# Mutating a nanobody against MsrB

The target is bacterial peptide methionine sulfoxide reductase MsrB.

Target sequence: MDKIVKSDEEWRRELSPEAYRITRQHGTERPFSNDRFPKAPGTFRCVACGLPLFDAATKYDSGSGWPSFWKPLSEQVVEETEDRSLGMVRTEVHCARCESHLGHVFPDGPEPTGLRYCINGAALRFEPASESRT

Starting nanobody, numbered sequentially along the chain like the target: QVQLVESGGGLVQAGGSLRLSCGASGTISSIHAMGWYRQASGKQRELVASIMRTGNPYYADSVKGRFTISRDNAKNTVYLQMNSLKPEDTAVYYCKAVLWESSGRNPYWGQGTQVTVSS

The predicted pose of the binder on its target:
Amino acid sequence: MDKIVKSDEEWRRELSPEAYRITRQHGTERPFSNDRFPKAPGTFRCVACGLPLFDAATKYDSGSGWPSFWKPLSEQVVEETEDRSLGMVRTEVHCARCESHLGHVFPDGPEPTGLRYCINGAALRFEPASESRT
Amino acid sequence: QVQLVESGGGLVQAGGSLRLSCGASGTISSIHAMGWYRQASGKQRELVASIMRTGNPYYADSVKGRFTISRDNAKNTVYLQMNSLKPEDTAVYYCKAVLWESSGRNPYWGQGTQVTVSS
Repeated sequence: MDKIVKSDEEWRRELSPEAYRITRQHGTERPFSNDRFPKAPGTFRCVACGLPLFDAATKYDSGSGWPSFWKPLSEQVVEETEDRSLGMVRTEVHCARCESHLGHVFPDGPEPTGLRYCINGAALRFEPASESRT
Repeated sequence: QVQLVESGGGLVQAGGSLRLSCGASGTISSIHAMGWYRQASGKQRELVASIMRTGNPYYADSVKGRFTISRDNAKNTVYLQMNSLKPEDTAVYYCKAVLWESSGRNPYWGQGTQVTVSS
């Protein structure tokens, strides 16, 4: 996938302060702060670059207070790296196109994958299926 | 084709230990996560333990402190060390692997291995 590379100044200009902090500065939102998306068919896109990341059909209520998905749209839309911050080992998840930080993935999710993609809501933009018509 | 083969099951007395192994073979580019599920007779299959490629583990509450999951990424193998076994741990244990494939994160299952814990 071709990467999008922008200066820090360009990202600061294009993103809200919260989205910038989360996606570019590896911030984490408080639980239950940004999970008010419609429960409707549609696509969750990277807030920074618009890449389609998750299908609404894979979203579920994990009880964690963050948007949770049991898989991404494809293997090509996210990348994962080791994160040893905070005295623990976690798997960080970021957008494959613009490298925006999204959240973490855990192995305690539901079938079929057993994965929980725990994503900051401020890193996502929801596009309802009704709005994708052209 | 991906195949998962479990080994290490058997009969053991309560308080004993077993070590399960599961190796993945076939055309494998990369395994995202591996884990162990179990199914006792007449019950639904349940997650026992799982582990990310990075080594990040999860344990069901019923096995925390008694079971240890580990993996050898070079051998595409996951292990479950089961200590302080109880009769309630009696089940068929299934290995699961979730692979990074172009079609997504796809799960694969082993055939299962019986663990029987006698009182």

All structures and binding outcomes here are computed predictions, not laboratory measurements.

## CDR2 and the neighbouring loops

Round 1 changes the binder's Ala33 to Trp in CDR1 and Met52 to Phe in CDR2. Ala33 only grazes target Leu115, while Met52 rests on target Val105, Pro107 and Leu115. When introduced into this binder, the pair is predicted to impair binding. The variant has no reliable pose, so its contacts are unknown. Two rigid rings may crowd this hydrophobic patch, though neither can be blamed alone.

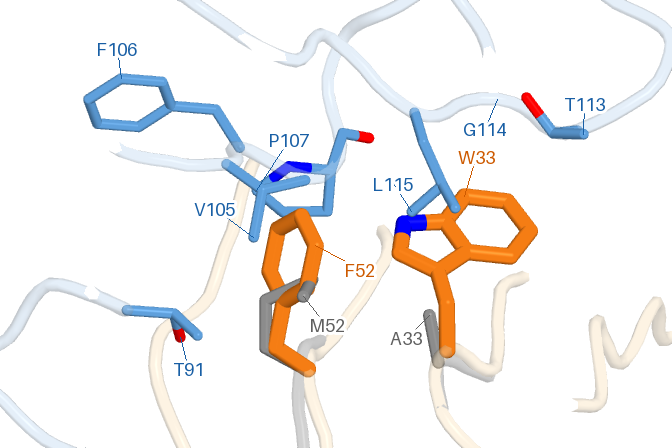
Met52 to Phe and Ala33 to Trp, overlaid on the earlier pose near target Val105, Pro107 and Leu115, with old side chains gray, new ones orange and target residues blue. In every panel, a dashed line is a polar contact in that particular model; a bond that most other predictions lack is treated as absent in the text.

Round 2 makes Tyr58 to Leu in CDR2 and Ser102 to Gly in CDR3. Tyr58 lies against target Pro107 and Asp108, and the backbone of Ser102 hydrogen-bonds to target Glu75. Predicted affinity after these mutations is reduced, and the placement becomes uncertain. Leucine lacks a flat ring to lay against proline, and glycine may loosen the loop.

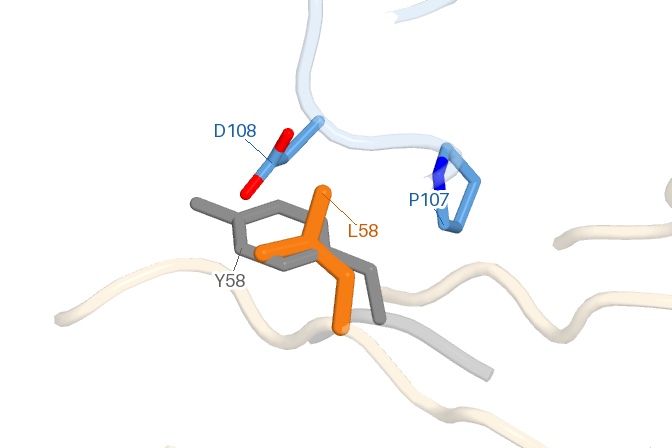
Tyr58 to Leu beside target Pro107 and Asp108.

Round 3 changes Gly104 to Arg, at a CDR3 position with no lasting target contact. Following this mutation, the complex is predicted to be less stable. No clear binding mode emerges, and the contacts do not explain the loss. Glycine may allow a bend in the loop that arginine resists.

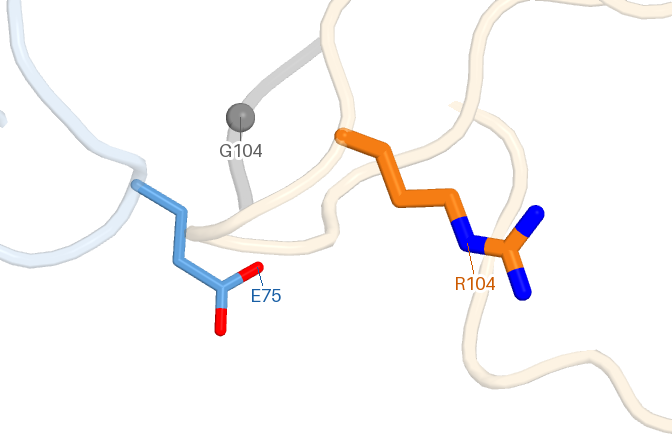
Gly104 to Arg, overlaid on the earlier pose near target Glu75.

Round 4 combines Met52 to Lys with Thr54 to Ser in CDR2. Met52 covers the hydrophobic patch, while Thr54 touches target Glu82 and hydrogen-bonds to target Thr91. With both mutations, the binder is expected to bind less tightly, and its position is unresolved. Lysine would put a charge among nonpolar groups, and serine gives up a methyl group. Either could be costly.

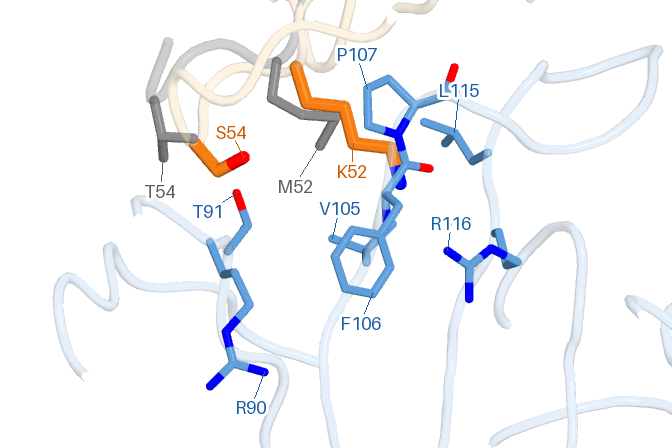
Met52 to Lys and Thr54 to Ser, overlaid on the earlier pose near target Thr91, Val105, Pro107 and Leu115.

Round 5 tries Tyr58 to Lys, replacing the ring that sits on target Pro107 and Asp108. Per the model, this probably lowers affinity. Lysine could in principle pair with the aspartate, but no dependable pose appears. The ring's broad surface seems to be worth more than a complementary charge.

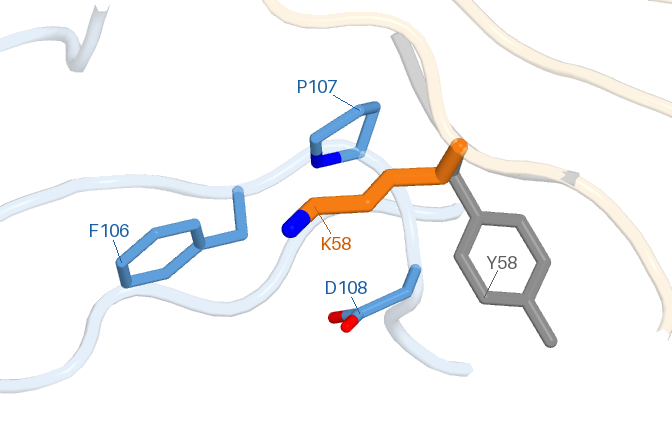
Tyr58 to Lys, overlaid on the earlier pose near target Phe106, Pro107 and Asp108.

## Around target Pro107 and Glu75

Round 6 makes Ser50 to Glu in CDR2 and Trp100 to Tyr in CDR3. Ser50 hydrogen-bonds to the backbone of target Pro107, and Trp100 leans on target Glu75 and Glu80. Carrying both mutations, the binder is predicted to bind worse than the best design so far, and it does not dock convincingly. Glutamate may be repelled by this acidic surface, while tyrosine covers less area than tryptophan.

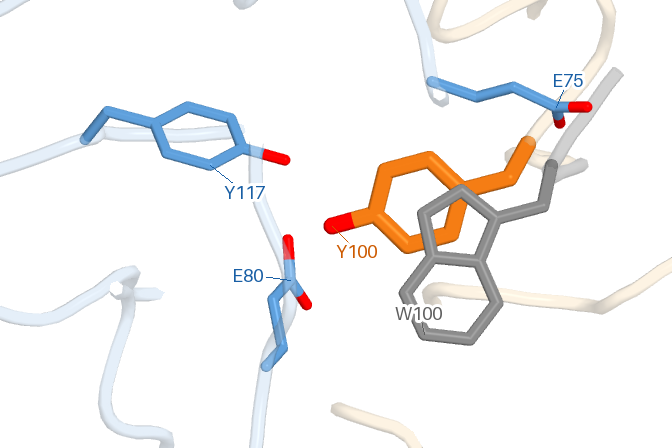
Trp100 to Tyr, overlaid on the earlier pose near target Glu75, Glu80 and Tyr117.

Round 7 tests Tyr58 to Leu by itself, again at the contact with target Pro107 and Asp108. Introduced alone, the mutation is predicted to impair binding, and it leaves the pose in doubt. It could therefore account for round 2 without any contribution from Gly102. Hydrophobicity alone apparently cannot replace the tyrosine.

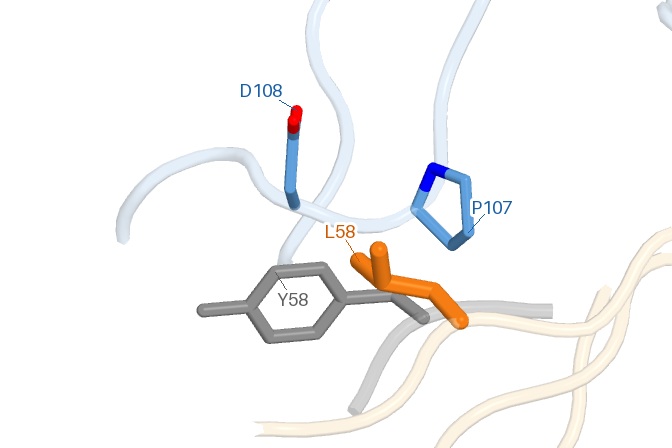
Tyr58 to Leu next to target Pro107 and Asp108.

Round 8 pairs Met52 to Lys with Glu101 to Asp in CDR3. Met52 sits on the hydrophobic patch, and Glu101 bonds to target Glu75 through its backbone. Computed affinity after this pair is reduced, with no trustworthy arrangement of the chains. Both Lys52 variants lose, which fits a penalty for burying charge, although each carries a second mutation. The starting nanobody remains the best design so far.

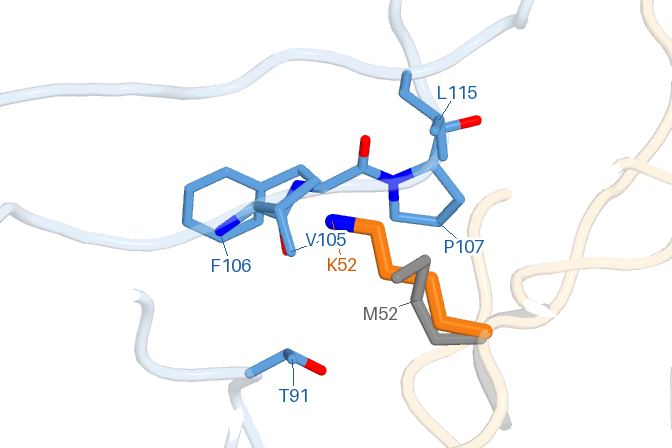
Met52 to Lys, overlaid on the earlier pose near target Val105, Pro107 and Leu115.

## CDR3 and the flanking CDR2 contacts

Round 9 makes Val98 to Pro and Arg105 to Leu, both in CDR3. Val98 touches target Thr113. Arg105 lies along target Pro72, Glu75 and Leu115, forms a salt bridge with target Glu80 and hydrogen-bonds to target Tyr117. Following these mutations, the complex is predicted to be much more stable, and both are carried forward.

Pro98 contacts target Thr113 and Leu115, and Leu105 meets target Lys71 and Thr113. The binder's Trp100 leaves target Glu80 and gains target Pro72 and Ser74, while its Ser102 loses the bond to target Glu75. Proline may stiffen the loop, and removing arginine may make room for tryptophan, but their shares cannot be separated. A residue with many contacts, even a salt bridge, can still be worth replacing.

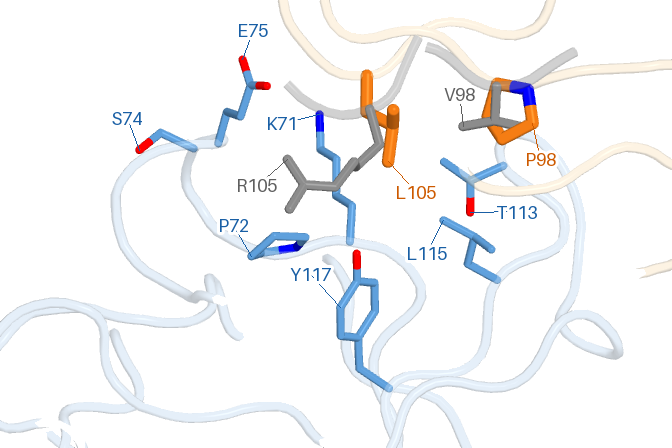
Arg105 to Leu and Val98 to Pro near target Lys71, Pro72, Thr113 and Leu115.

Round 10 changes Trp100 to His, where the indole now rests on target Pro72, Ser74 and Glu75. With this mutation, the binder is expected to bind far less tightly, and no firm pose is found. The smaller, more polar ring probably cannot cover the same surface.

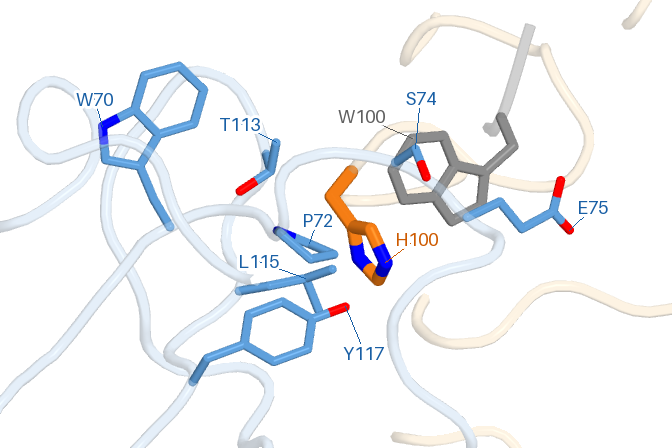
Trp100 to His, overlaid on the earlier pose near target Pro72, Ser74 and Glu75.

Round 11 changes Ser50 to Lys. The serine nestles against target Pro107 and hydrogen-bonds to its backbone. Per the model, the mutation probably lowers affinity sharply, leaving the docking uncertain. Lysine here and glutamate in round 6 are both long and charged, so the site may simply need something small and neutral.

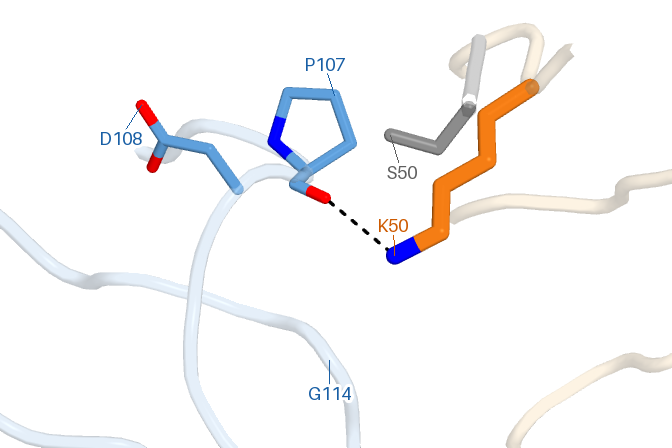
Ser50 to Lys near target Pro107, Asp108 and Gly114.

Round 12 combines Tyr58 to His with Trp100 to Tyr. In this design Tyr58 touches target Asp108, and Trp100 spans target Pro72, Ser74 and Glu75. Carrying the pair, the binder is predicted to bind far worse than the best design so far, with no settled orientation. Both positions stay aromatic but shrink, suggesting that ring size matters at one or both.

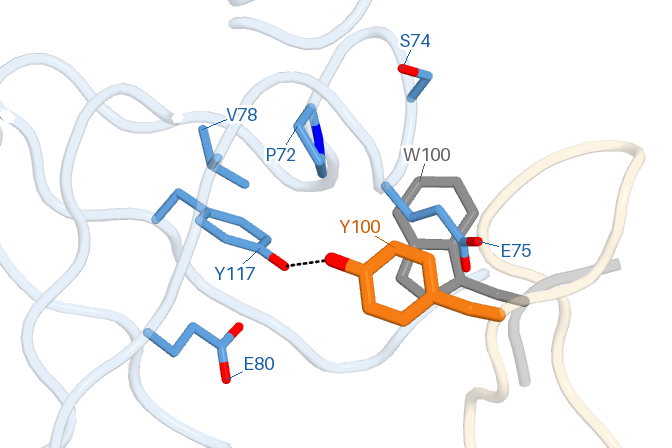
Trp100 to Tyr near target Pro72, Ser74 and Glu75.

## The target surface around Thr91

Round 13 makes His32 to Leu in CDR1 and Met52 to Leu. At this stage His32 just brushes target Glu80, and Met52 contacts target Pro107 and Leu115. When introduced together, the leucines are predicted to improve binding, and both are kept.

Leu32 lies against target Glu80 and Leu115, while Leu52 reaches target Thr91, Val105, Phe106 and Pro107. The binder's Arg53 gains a salt bridge with target Glu80, its Asn56 bonds to the backbone of target Val89, and its Tyr58 regains target Pro107. Its Pro98 loses target Leu115. The two branched side chains seem to share the hydrophobic patch well, though neither is tested alone.

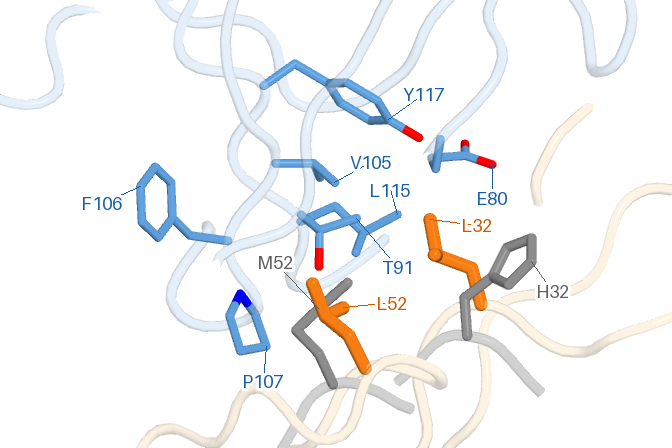
Met52 to Leu and His32 to Leu among target Glu80, Thr91, Val105, Pro107 and Leu115.

Round 14 changes Asn56 to Thr in CDR2, where the asparagine hydrogen-bonds to the backbone of target Val89. Predicted affinity after this mutation is improved, and Thr56 joins the best design so far. It keeps that bond, adds bonds to the backbone and side chain of target Thr91, and fits against target Val89 and Arg90. The binder's Ser50 loses its hydrogen bond to target Pro107. Threonine probably suits this strand edge because it offers both a hydroxyl for bonding and a methyl for packing.

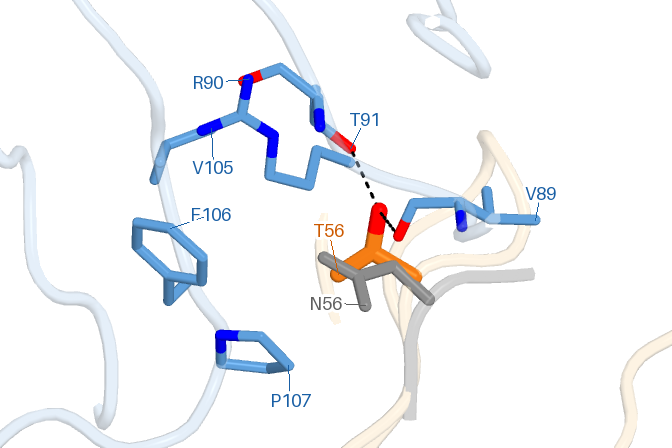
Asn56 to Thr beside target Val89, Arg90 and Thr91.

Round 15 makes Leu52 to Trp and Thr56 to Leu. Leu52 sits among target Thr91, Val105, Phe106 and Pro107, and Thr56 bonds to target Val89 and Thr91. Following these mutations, the complex is predicted to be far less stable, and its geometry cannot be pinned down. Tryptophan may be too bulky, as phenylalanine may be in round 1, and leucine has no hydroxyl to offer the strand.

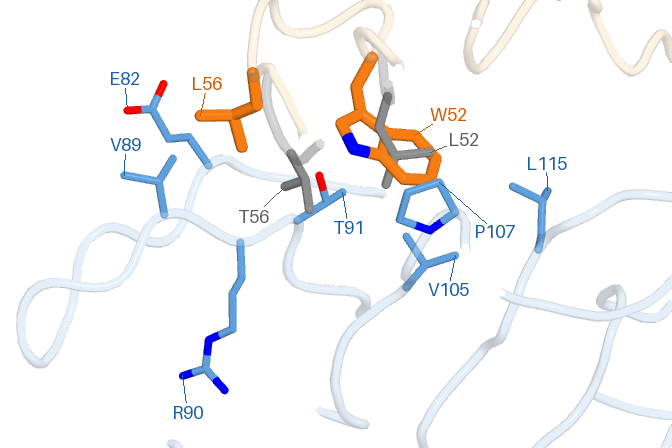
Leu52 to Trp and Thr56 to Leu near target Val89, Thr91, Val105 and Pro107.

Round 16 restores two starting residues, with Leu52 to Met and Pro98 to Val. Leu52 covers the target surface from Thr91 to Pro107, and Pro98 rests on target Thr113. With both reversions, the binder is expected to bind less tightly.

Met52 retains only target Thr91, and Val98 merely skims target Thr113 and Leu115. The binder's Thr54 leaves target Glu82 and Thr91 for Glu80, its Arg53 forms a salt bridge with target Glu75, and its framework Leu47 meets target Pro107. The binder appears to shift, suggesting that Leu52, Pro98 or both help to seat it.

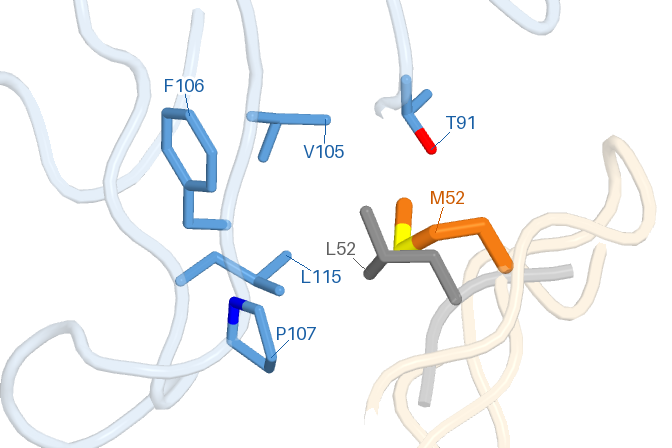
Leu52 to Met near target Thr91, Val105, Phe106 and Pro107.

Round 17 combines Thr56 to Asn with Lys96 to Asp in CDR3. Thr56 bonds to target Val89 and Thr91, and Lys96 hydrogen-bonds to the backbone of target Pro112. Per the model, the pair probably lowers affinity greatly.

Asn56 keeps only the bond to target Val89, and Asp96 makes no persistent contact. A salt bridge gained between the binder's Arg45 and target Glu111 does not compensate. Asn56 undoes round 14, but the size of the loss suggests that Asp96 also hurts, perhaps because a carboxylate cannot donate a hydrogen bond to a backbone carbonyl.

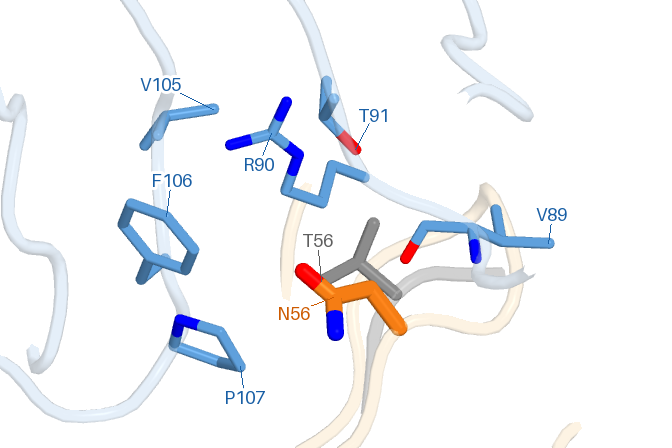
Thr56 to Asn beside target Val89, Arg90 and Thr91.

## What this target wants from a binder

The best design overall comes from round 14 and carries His32 to Leu, Met52 to Leu, Asn56 to Thr, Val98 to Pro and Arg105 to Leu. It is predicted to bind far better than the starting nanobody, with a confidently modelled interface.

Final sequence: QVQLVESGGGLVQAGGSLRLSCGASGTISSILAMGWYRQASGKQRELVASILRTGTPYYADSVKGRFTISRDNAKNTVYLQMNSLKPEDTAVYYCKAPLWESSGLNPYWGQGTQVTVSS

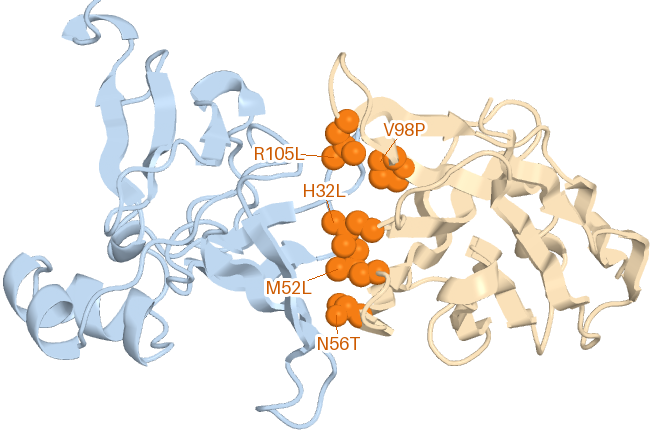
The whole final complex, with the target pale blue, the binder pale orange and the side chains that differ from the start as orange spheres.

The predictions favor medium-sized aliphatic side chains on the target's hydrophobic patch, with binder Leu52 over Val105, Phe106 and Pro107 and binder Leu32 over Leu115. Along the target's Val89 to Thr91 edge, they favor compact hydrogen-bonding residues, namely binder Thr56 and Thr54. Large aromatics fare best on either side: binder Tyr58 on target Pro107 and Asp108, and binder Trp100 on target Pro72, Ser74 and Glu75.

In CDR3, the predictions favor Pro98 together with Leu105, both against target Thr113. The binder's positive charges have specific partners, with Arg53 meeting target Glu80 and Lys96 reaching the backbone of target Pro112.

On this evidence, avoid long charged residues at binder position 50, arginine at 104, and replacements for Tyr58 or Trp100. Variants with lysine or an aromatic at 52, leucine at 56 or aspartate at 96 are also disfavored, though those mutations appear only in pairs.